# Fitting a nanobody to a staphylococcal VOC family protein

The nanobody in this tutorial covers a patch of strands, a helical stretch and neighbouring loops on a VOC family protein from Staphylococcus. Much of this surface is hydrophobic, with polar side chains and exposed backbone mixed in. All structures and binding changes here come from computational modelling, and none is measured.

Target sequence: MKFSPYLQLNGDTKEAIEFYENVFGARKLGVMTFGDIPTSPDFPLPPNVDHLVAHASIEIDGSTIMLADTFPGQPSEEGNLVIICITLDDKEQAHEIFEALAEDGQVEMPIAETSFSPAFGVVKDKFGVRFQIYTELNE

Starting nanobody: EVQLVESGGGLVQPGGSLTLSCAASGFTFSDYDMAWYRQAPGKKRELVAYIFLGGQTLYMKSVKGRFTISRDNAKNSVYLQMNSLRAEDTAVYYCAAFDFYEKKLYWGQGTLVTVSS

Backbone model:
């Protein structure tokens, strides 16, 4: 049994994948667009959907994140119930990742030292995805 | 090895109904989009219905409102409920799976649906 976050974005999944490749060093496992679907003349796709991601997966240090663009006419909505927690052991890397995620995003808790972490913060990126940065104590 | 096994085809009168089933094995079913294609004698194989792993569906114009594709990830199965069948729906129906890692289509062997009086 395995759990993976599945991000349903509103048309910008390709941009999000590139962003996460740059920020996290993510590696593409696979990307399938609506244009990759083998169709026939009598099977209409909505106009201008060929470039949208039907589904994709990326890998970051053995963890998998799944992504797709929402089905046309059914946009996803941002919520606050779920946050992706990033756990790492290097506070300088934590600051670099936090600052990169904050670009055109929204800082919800500035990254700082706390009683339980050398660098801890919460940020919503420009795609509306919420991350918690948690740096482990070195012992 | 990938295996797709269709069942549920047969002879039915116009206006009747059939449910096609496809049992899948040899891959992680929940990672794949699934589809039904059909091929009438002397015609090219055509996409009938498509279901994404997220549950969204798309249909061929002539079957929209009459056919329903669904999937059951717990049973590794995809279904095609066919209602209000017409003579033009007569074809061999194929289950298909899309491997997004290789961008490759896997096929079943097909099940015959004949709509006739």

Numbering runs sequentially along each chain, without an antibody scheme. At the outset, the binder's CDR2 loop meets target Phe34, Ile37 and His55, its CDR3 loop covers target Met32, Asp36 and Pro38, and its framework rests against the loop around target Phe43. Each mutant is made from, and compared with, the working design, meaning the best so far.

## 1. Positions 33 and 98

Q: What comes of introducing tyrosines with p.Asp33Tyr in CDR1 and p.Phe98Tyr in CDR3?

A: The pair is predicted to impair binding. Asp33 only grazes target Met32 and His55, while Phe98 rests on target Met32 and Pro38. The mutant cannot be placed reliably, so its contacts are unknown, and neither edit is kept.

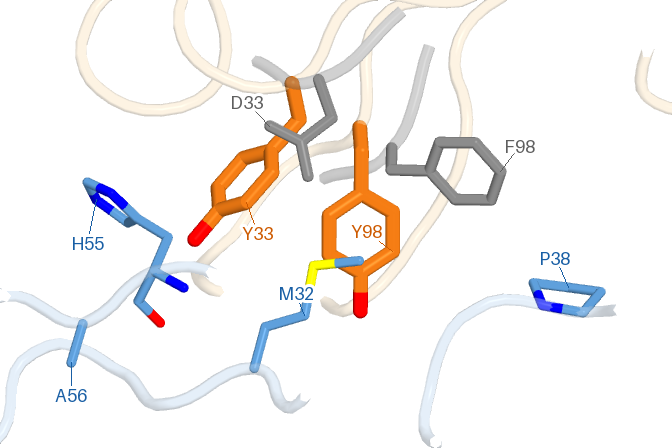
Edits p.Asp33Tyr and p.Phe98Tyr, with old side chains gray, new ones orange, and target Met32, Pro38 and His55 blue. In every panel, a dashed line is a polar contact in that particular model; the discussion ignores those that don't recur across predictions.

## 2. Position 33

Q: How does p.Asp33Tyr fare alone?

A: It is inferior by the score and is dropped. No dependable pose emerges. Although aspartate hardly reaches target Met32 and His55, the space beside them may be too small for a ring.

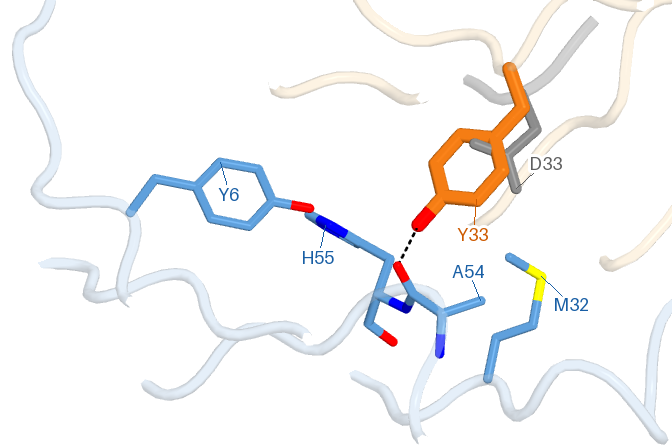
Edit p.Asp33Tyr near target Tyr6, Met32 and His55.

## 3. Position 98

Q: What if p.Phe98Leu trades a CDR3 ring for a branched chain?

A: Predicted binding is about unchanged, and Phe98 stays. Leucine holds on to target Met32 but loses target Pro38. The pose shifts, bringing Phe100 against target Ser57 and letting Lys103 hydrogen-bond to the backbone of target Val31, which may offset the loss.

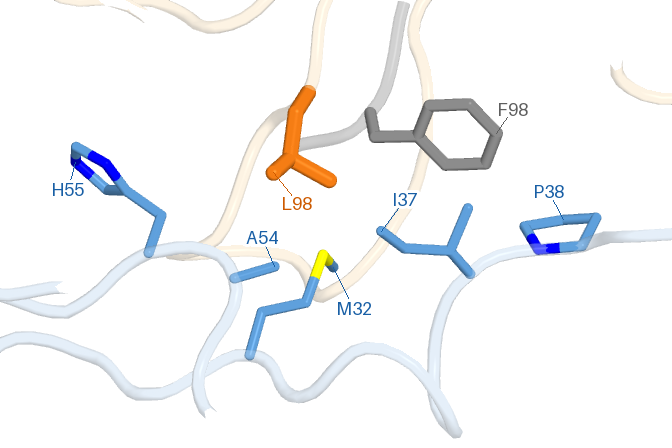
Edit p.Phe98Leu beside target Met32, Ile37 and Pro38.

## 4. Positions 100 and 103

Q: How does CDR3 take p.Phe100Glu with p.Lys103His?

A: These edits are expected to hurt and are discarded. Phe100 lies across target Gly30, Met32 and His55, and Lys103 forms a salt bridge with target Asp36. The new arrangement is uncertain, but burying glutamate or losing lysine's charge could each be costly.

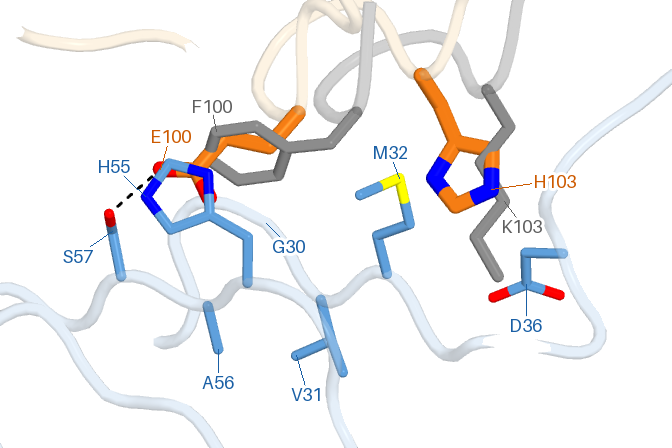
Edits p.Phe100Glu and p.Lys103His with target Met32, Asp36 and His55.

## 5. Positions 33 and 52

Q: What about more hydrophobic bulk, through p.Asp33Leu in CDR1 and p.Phe52Trp in CDR2?

A: Predicted binding is reduced, so the working design stands. Phe52 nestles among target Phe34, Ile37 and Ala54, with Asp33 near target His55. Crowding is plausible, though the mutant has no trustworthy pose to confirm it.

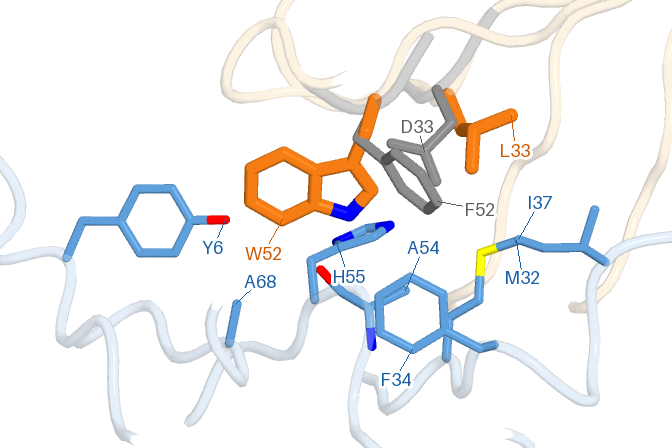
Edits p.Asp33Leu and p.Phe52Trp, overlaid on the earlier pose, with target Phe34, Ile37 and His55.

## 6. Positions 50 and 101

Q: What happens when p.Tyr50Ser in CDR2 accompanies p.Tyr101Met in CDR3?

A: The mutant is expected to be a weaker binder and is set aside. It removes the rings that Tyr50 lays on target Ile37 and Tyr101 on target Leu29. Its placement is unresolved, and either edit could be responsible.

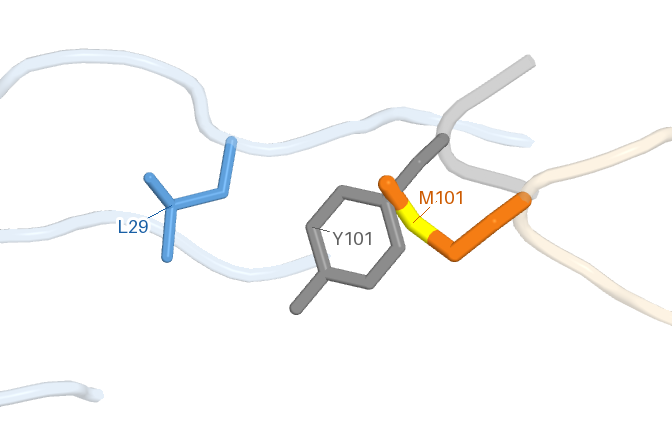
Edit p.Tyr101Met next to target Leu29.

## 7. Positions 100 and 101

Q: Suppose p.Phe100His and p.Tyr101Arg make CDR3 more polar: what follows?

A: The result is inferior by the score and is not kept. The original rings cover target Leu29, Gly30, Met32 and His55. Polar replacements may suit this largely nonpolar strand surface less well, but their contacts cannot be modelled with confidence.

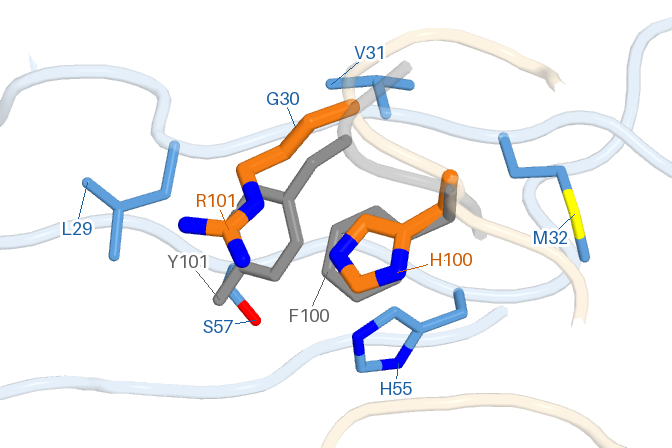
Edits p.Phe100His and p.Tyr101Arg with target Leu29, Met32 and His55.

## 8. Positions 100 and 103

Q: What is the effect of p.Phe100Asn with the charge-preserving p.Lys103Arg?

A: Together they are predicted to impair binding, and both are dropped. There is no reliable pose. Arginine could in principle still pair with target Asp36, while asparagine offers target Met32 less hydrophobic surface, but the effects cannot be separated.

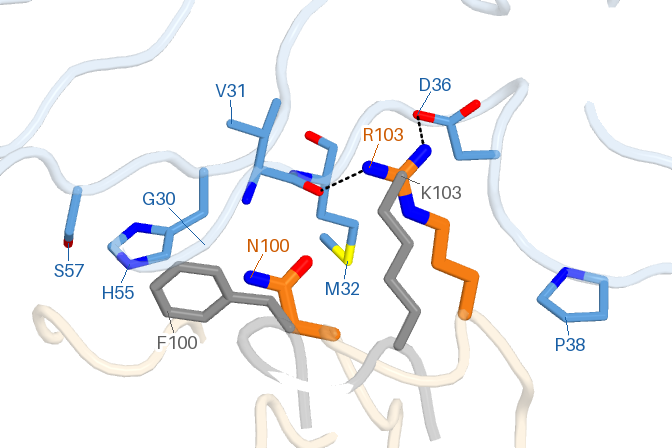
Edits p.Phe100Asn and p.Lys103Arg near target Met32, Asp36 and His55.

## 9. Position 50

Q: How does CDR2 respond to p.Tyr50Thr alone?

A: Predicted binding is reduced, and Tyr50 stays. The model finds no convincing placement. Threonine is probably too short to reach target Ile37 as tyrosine does, an inference that also fits the earlier serine.

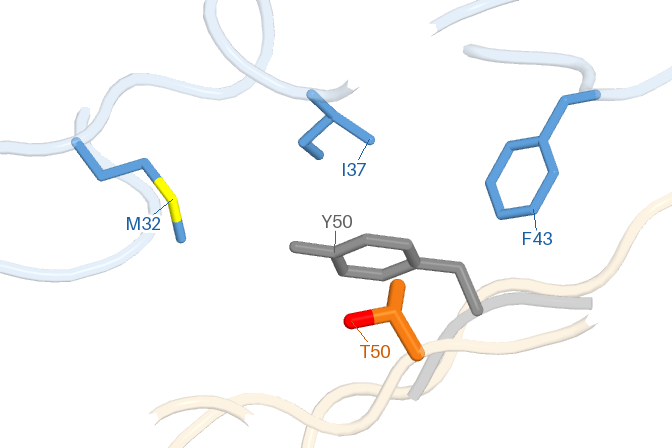
Edit p.Tyr50Thr with target Met32, Ile37 and Phe43.

## 10. Positions 52 and 100

Q: What if p.Phe52Met in CDR2 and p.Phe100Ile in CDR3 replace rings with other hydrophobic side chains?

A: The pair is predicted to improve binding, and both edits enter the working design. Met52 keeps target Phe34 and exchanges target Ile37 and Ala54 for His55. Ile100 retains target Met32 and His55 while losing Gly30.

Elsewhere, Asp33 settles against target His55, Tyr101 hydrogen-bonds to target Ser57, and Lys103 to the backbone of target Val31. Slimmer nonpolar side chains may let the loops seat more closely, though neither edit can take the credit alone.

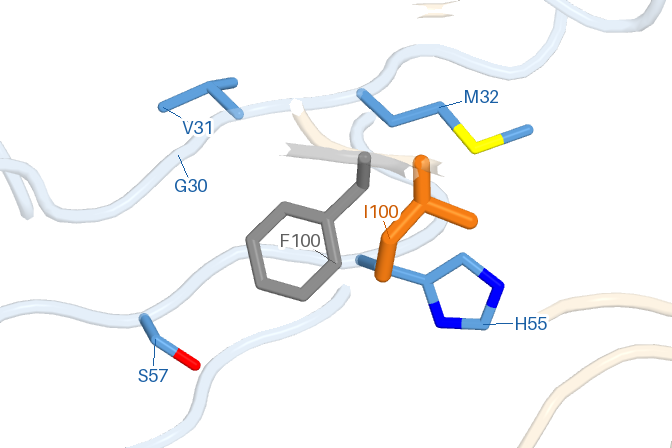
Edit p.Phe100Ile beside target Gly30, Met32 and His55.

## 11. Position 103

Q: What does an aromatic ring do in CDR3, as p.Lys103Tyr?

A: It is expected to hurt greatly and is rejected. Lys103 lies along target Asp36, forms a salt bridge with it and hydrogen-bonds to the backbone of target Val31. Tyrosine gives no dependable pose and probably cannot replace that flexible, charged tip.

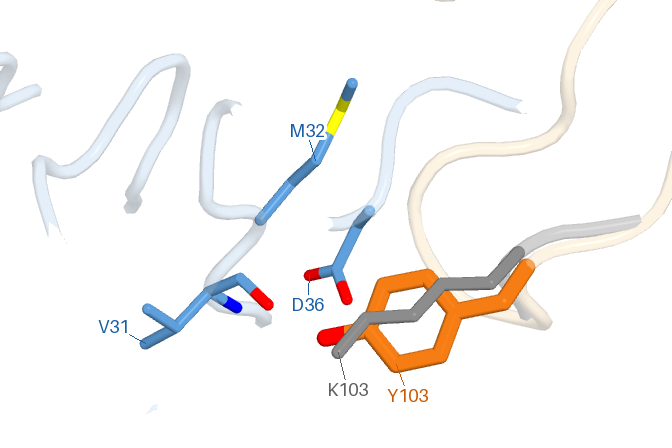
Edit p.Lys103Tyr, overlaid on the earlier pose, with target Val31, Met32 and Asp36.

## 12. Position 52

Q: How does p.Met52Trp in CDR2 compare?

A: It is far inferior by the score, so Met52 remains. Methionine fits against target Phe34 and His55, whereas tryptophan's contacts are undetermined. Its rigid double ring may be too large, which agrees with mutant 5.

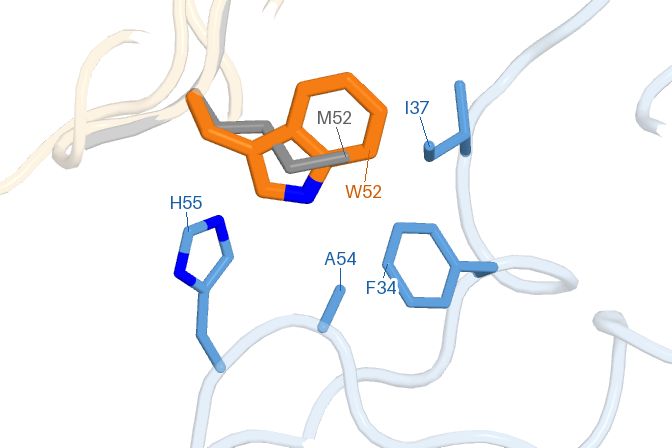
Edit p.Met52Trp, overlaid on the earlier pose, among target Phe34, Ile37, Ala54 and His55.

## 13. Positions 33 and 103

Q: What follows when p.Asp33Thr and p.Lys103Leu remove charges from CDR1 and CDR3?

A: Predicted binding is sharply reduced, and neither edit survives. In the working design, Asp33 hydrogen-bonds to target His55, and Lys103 engages target Val31 and Asp36. The mutant's pose is uncertain, but leucine cannot make lysine's polar bonds, and threonine may lose the bond to histidine.

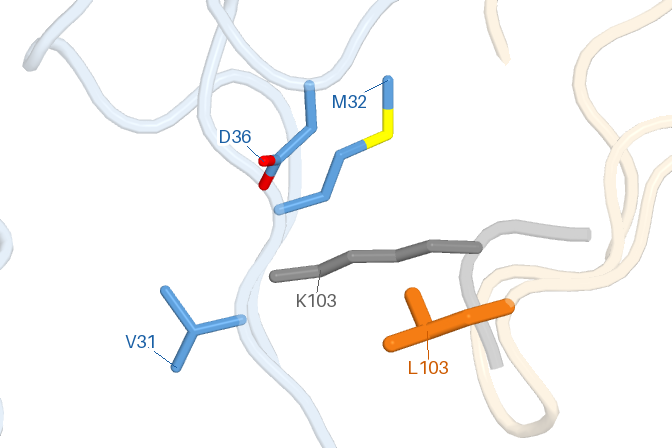
Edit p.Lys103Leu, overlaid on the earlier pose, near target Val31, Met32 and Asp36.

## 14. Positions 98 and 101

Q: Where do p.Phe98Met and p.Tyr101Asp, both in CDR3, lead?

A: This mutant is expected to be a stronger binder and becomes the working design. Met98 preserves the contacts with target Met32 and Pro38. Asp101 merely brushes target Leu29, giving up tyrosine's packing on target Leu29 and Gly30 and its hydrogen bond to target Ser57.

Meanwhile, Met52 moves from target Phe34 to Ala54, Gln56 hydrogen-bonds to target Tyr6, and Lys103 meets target Met32. Leu47 loses a backbone hydrogen bond to target Ser40. These mixed changes do not clearly explain the gain.

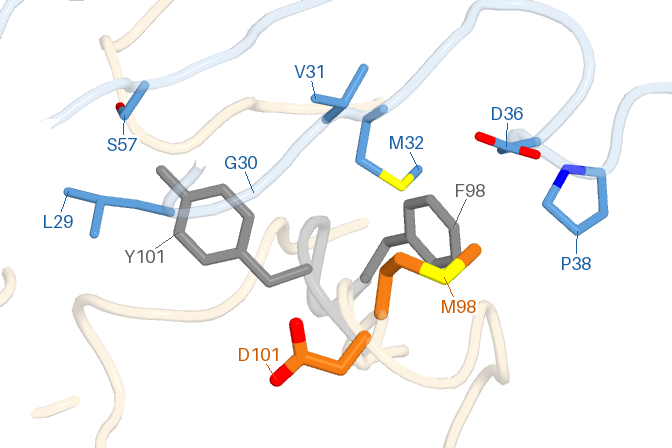
Edits p.Phe98Met and p.Tyr101Asp with target Leu29, Met32, Pro38 and Ser57.

## 15. Position 56

Q: What does p.Gln56Arg, a longer and charged side chain in CDR2, bring?

A: It is superior by the score and is carried forward. Glutamine's hydrogen bond to target Tyr6 gives way to one from arginine to the backbone of target Asp69, along with packing against target Phe34. Arginine's reach probably lets it serve a nonpolar and a polar partner at once.

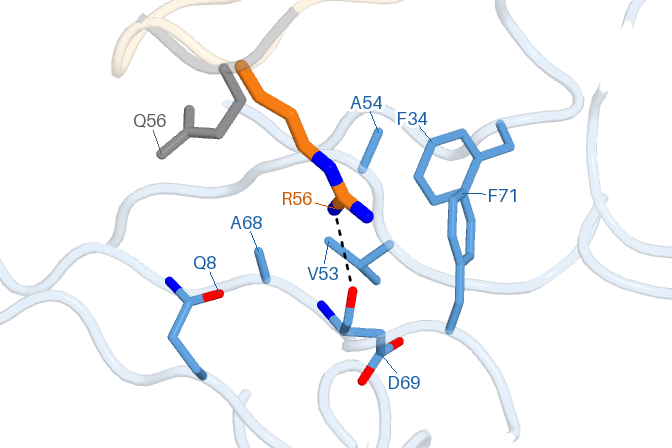
Edit p.Gln56Arg among target Phe34, Ala68, Asp69 and Phe71.

## 16. Position 98

Q: What if p.Met98Tyr puts a ring with a hydroxyl into CDR3?

A: It is predicted to impair binding severely, and Met98 stays. Tyrosine still touches target Met32 and Pro38 and adds a hydrogen bond to the backbone of target Asp36. Leu47 also gains contacts with target Thr39 and Ser40.

However, Met60 loses target Phe43, Ile100 loses target Gly30, and Lys103 loses its bond to target Val31. Accommodating tyrosine seems to disturb the wider interface, so a new hydrogen bond need not be a net gain.

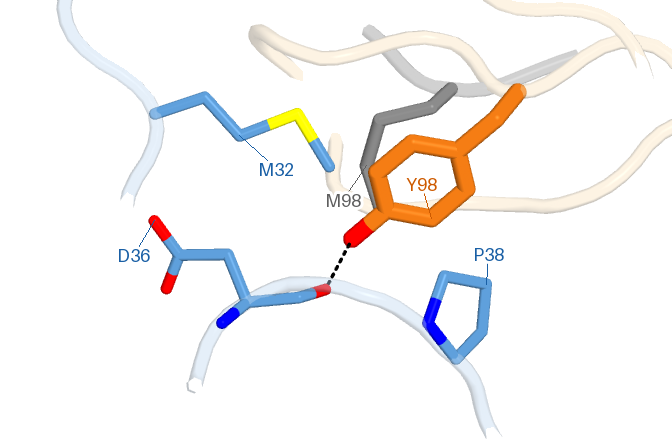
Edit p.Met98Tyr beside target Met32, Asp36 and Pro38.

## 17. Positions 50 and 103

Q: How do the small polar substitutions p.Tyr50Asn and p.Lys103Thr fare?

A: The mutant is expected to be a much weaker binder and is discarded. Tyr50 reaches target Ile37, while Lys103 spans target Val31, Met32 and Asp36. Both replacements may fall short of these partners, though no reliable pose shows it.

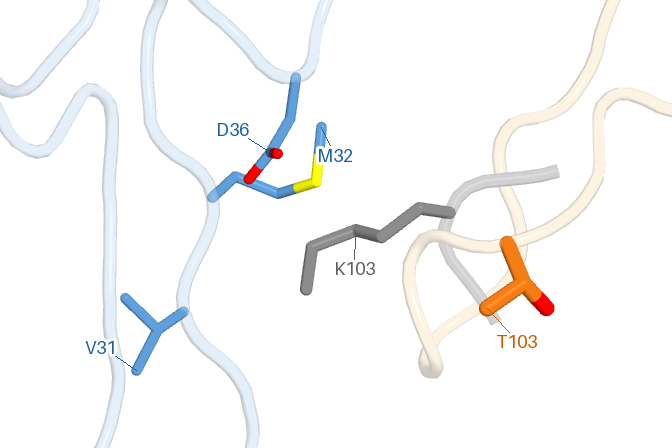
Edit p.Lys103Thr, overlaid on the earlier pose, with target Val31, Met32 and Asp36.

## 18. Position 103

Q: What does p.Lys103Leu do by itself?

A: Predicted binding is greatly reduced, and Lys103 is retained. Leucine still lies against target Met32 and Asp36 but cannot hydrogen-bond to the backbone of target Val31. Leu58 gains target Phe71, and Met52 loses target Ala54. Since local packing survives, lysine's charged, hydrogen-bonding tip is probably what matters.

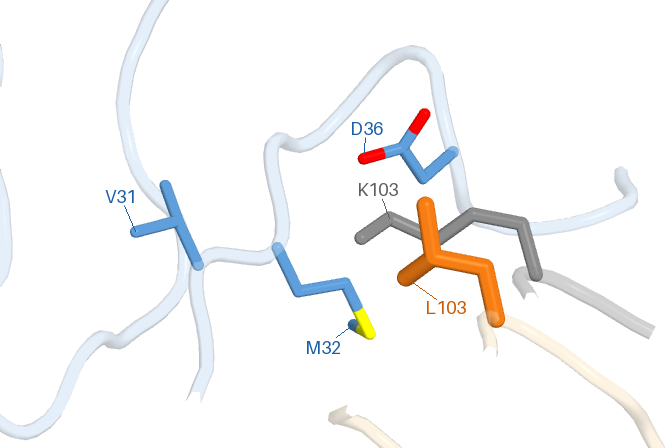
Edit p.Lys103Leu beside target Val31, Met32 and Asp36.

## The resulting design

The best design is mutant 15, which carries p.Phe52Met, p.Gln56Arg, p.Phe98Met, p.Phe100Ile and p.Tyr101Asp. It is far superior to the start by the score, and its interface is predicted with confidence.

Final sequence: EVQLVESGGGLVQPGGSLTLSCAASGFTFSDYDMAWYRQAPGKKRELVAYIMLGGRTLYMKSVKGRFTISRDNAKNSVYLQMNSLRAEDTAVYYCAAMDIDEKKLYWGQGTLVTVSS

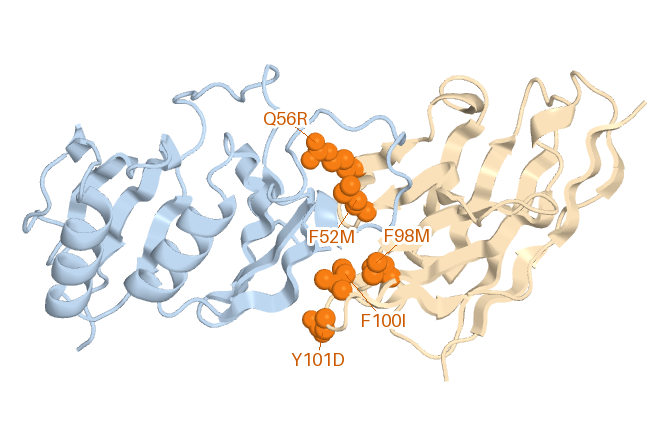
The whole final complex, with the target pale blue, the binder pale orange and side chains that differ from the start as orange spheres.

## What this target wants

The predictions favor medium-sized hydrophobic side chains at the centre: Met52 on target Ala54 and His55, Met98 on target Met32 and Pro38, and Ile100 on target Gly30, Met32 and His55. Each arrives in a paired edit, as does Asp101, so their individual contributions are uncertain.

Around them, the predictions favor long, positively charged side chains that both pack and bond to exposed backbone: Arg56 with target Phe34 and Asp69, and Lys103 with target Val31, Met32 and Asp36. They also favor keeping the Tyr50 ring on target Ile37 and the small Asp33 bonded to target His55. Binder Tyr37, Leu47, Leu53, Leu58, Met60 and Leu105 complete the modelled interface but are untested.

Single edits argue against tyrosine at binder position 33 or 98, threonine at 50, tryptophan at 52, and leucine or tyrosine at 103. Paired edits suggest, less firmly, avoiding polar side chains at 100.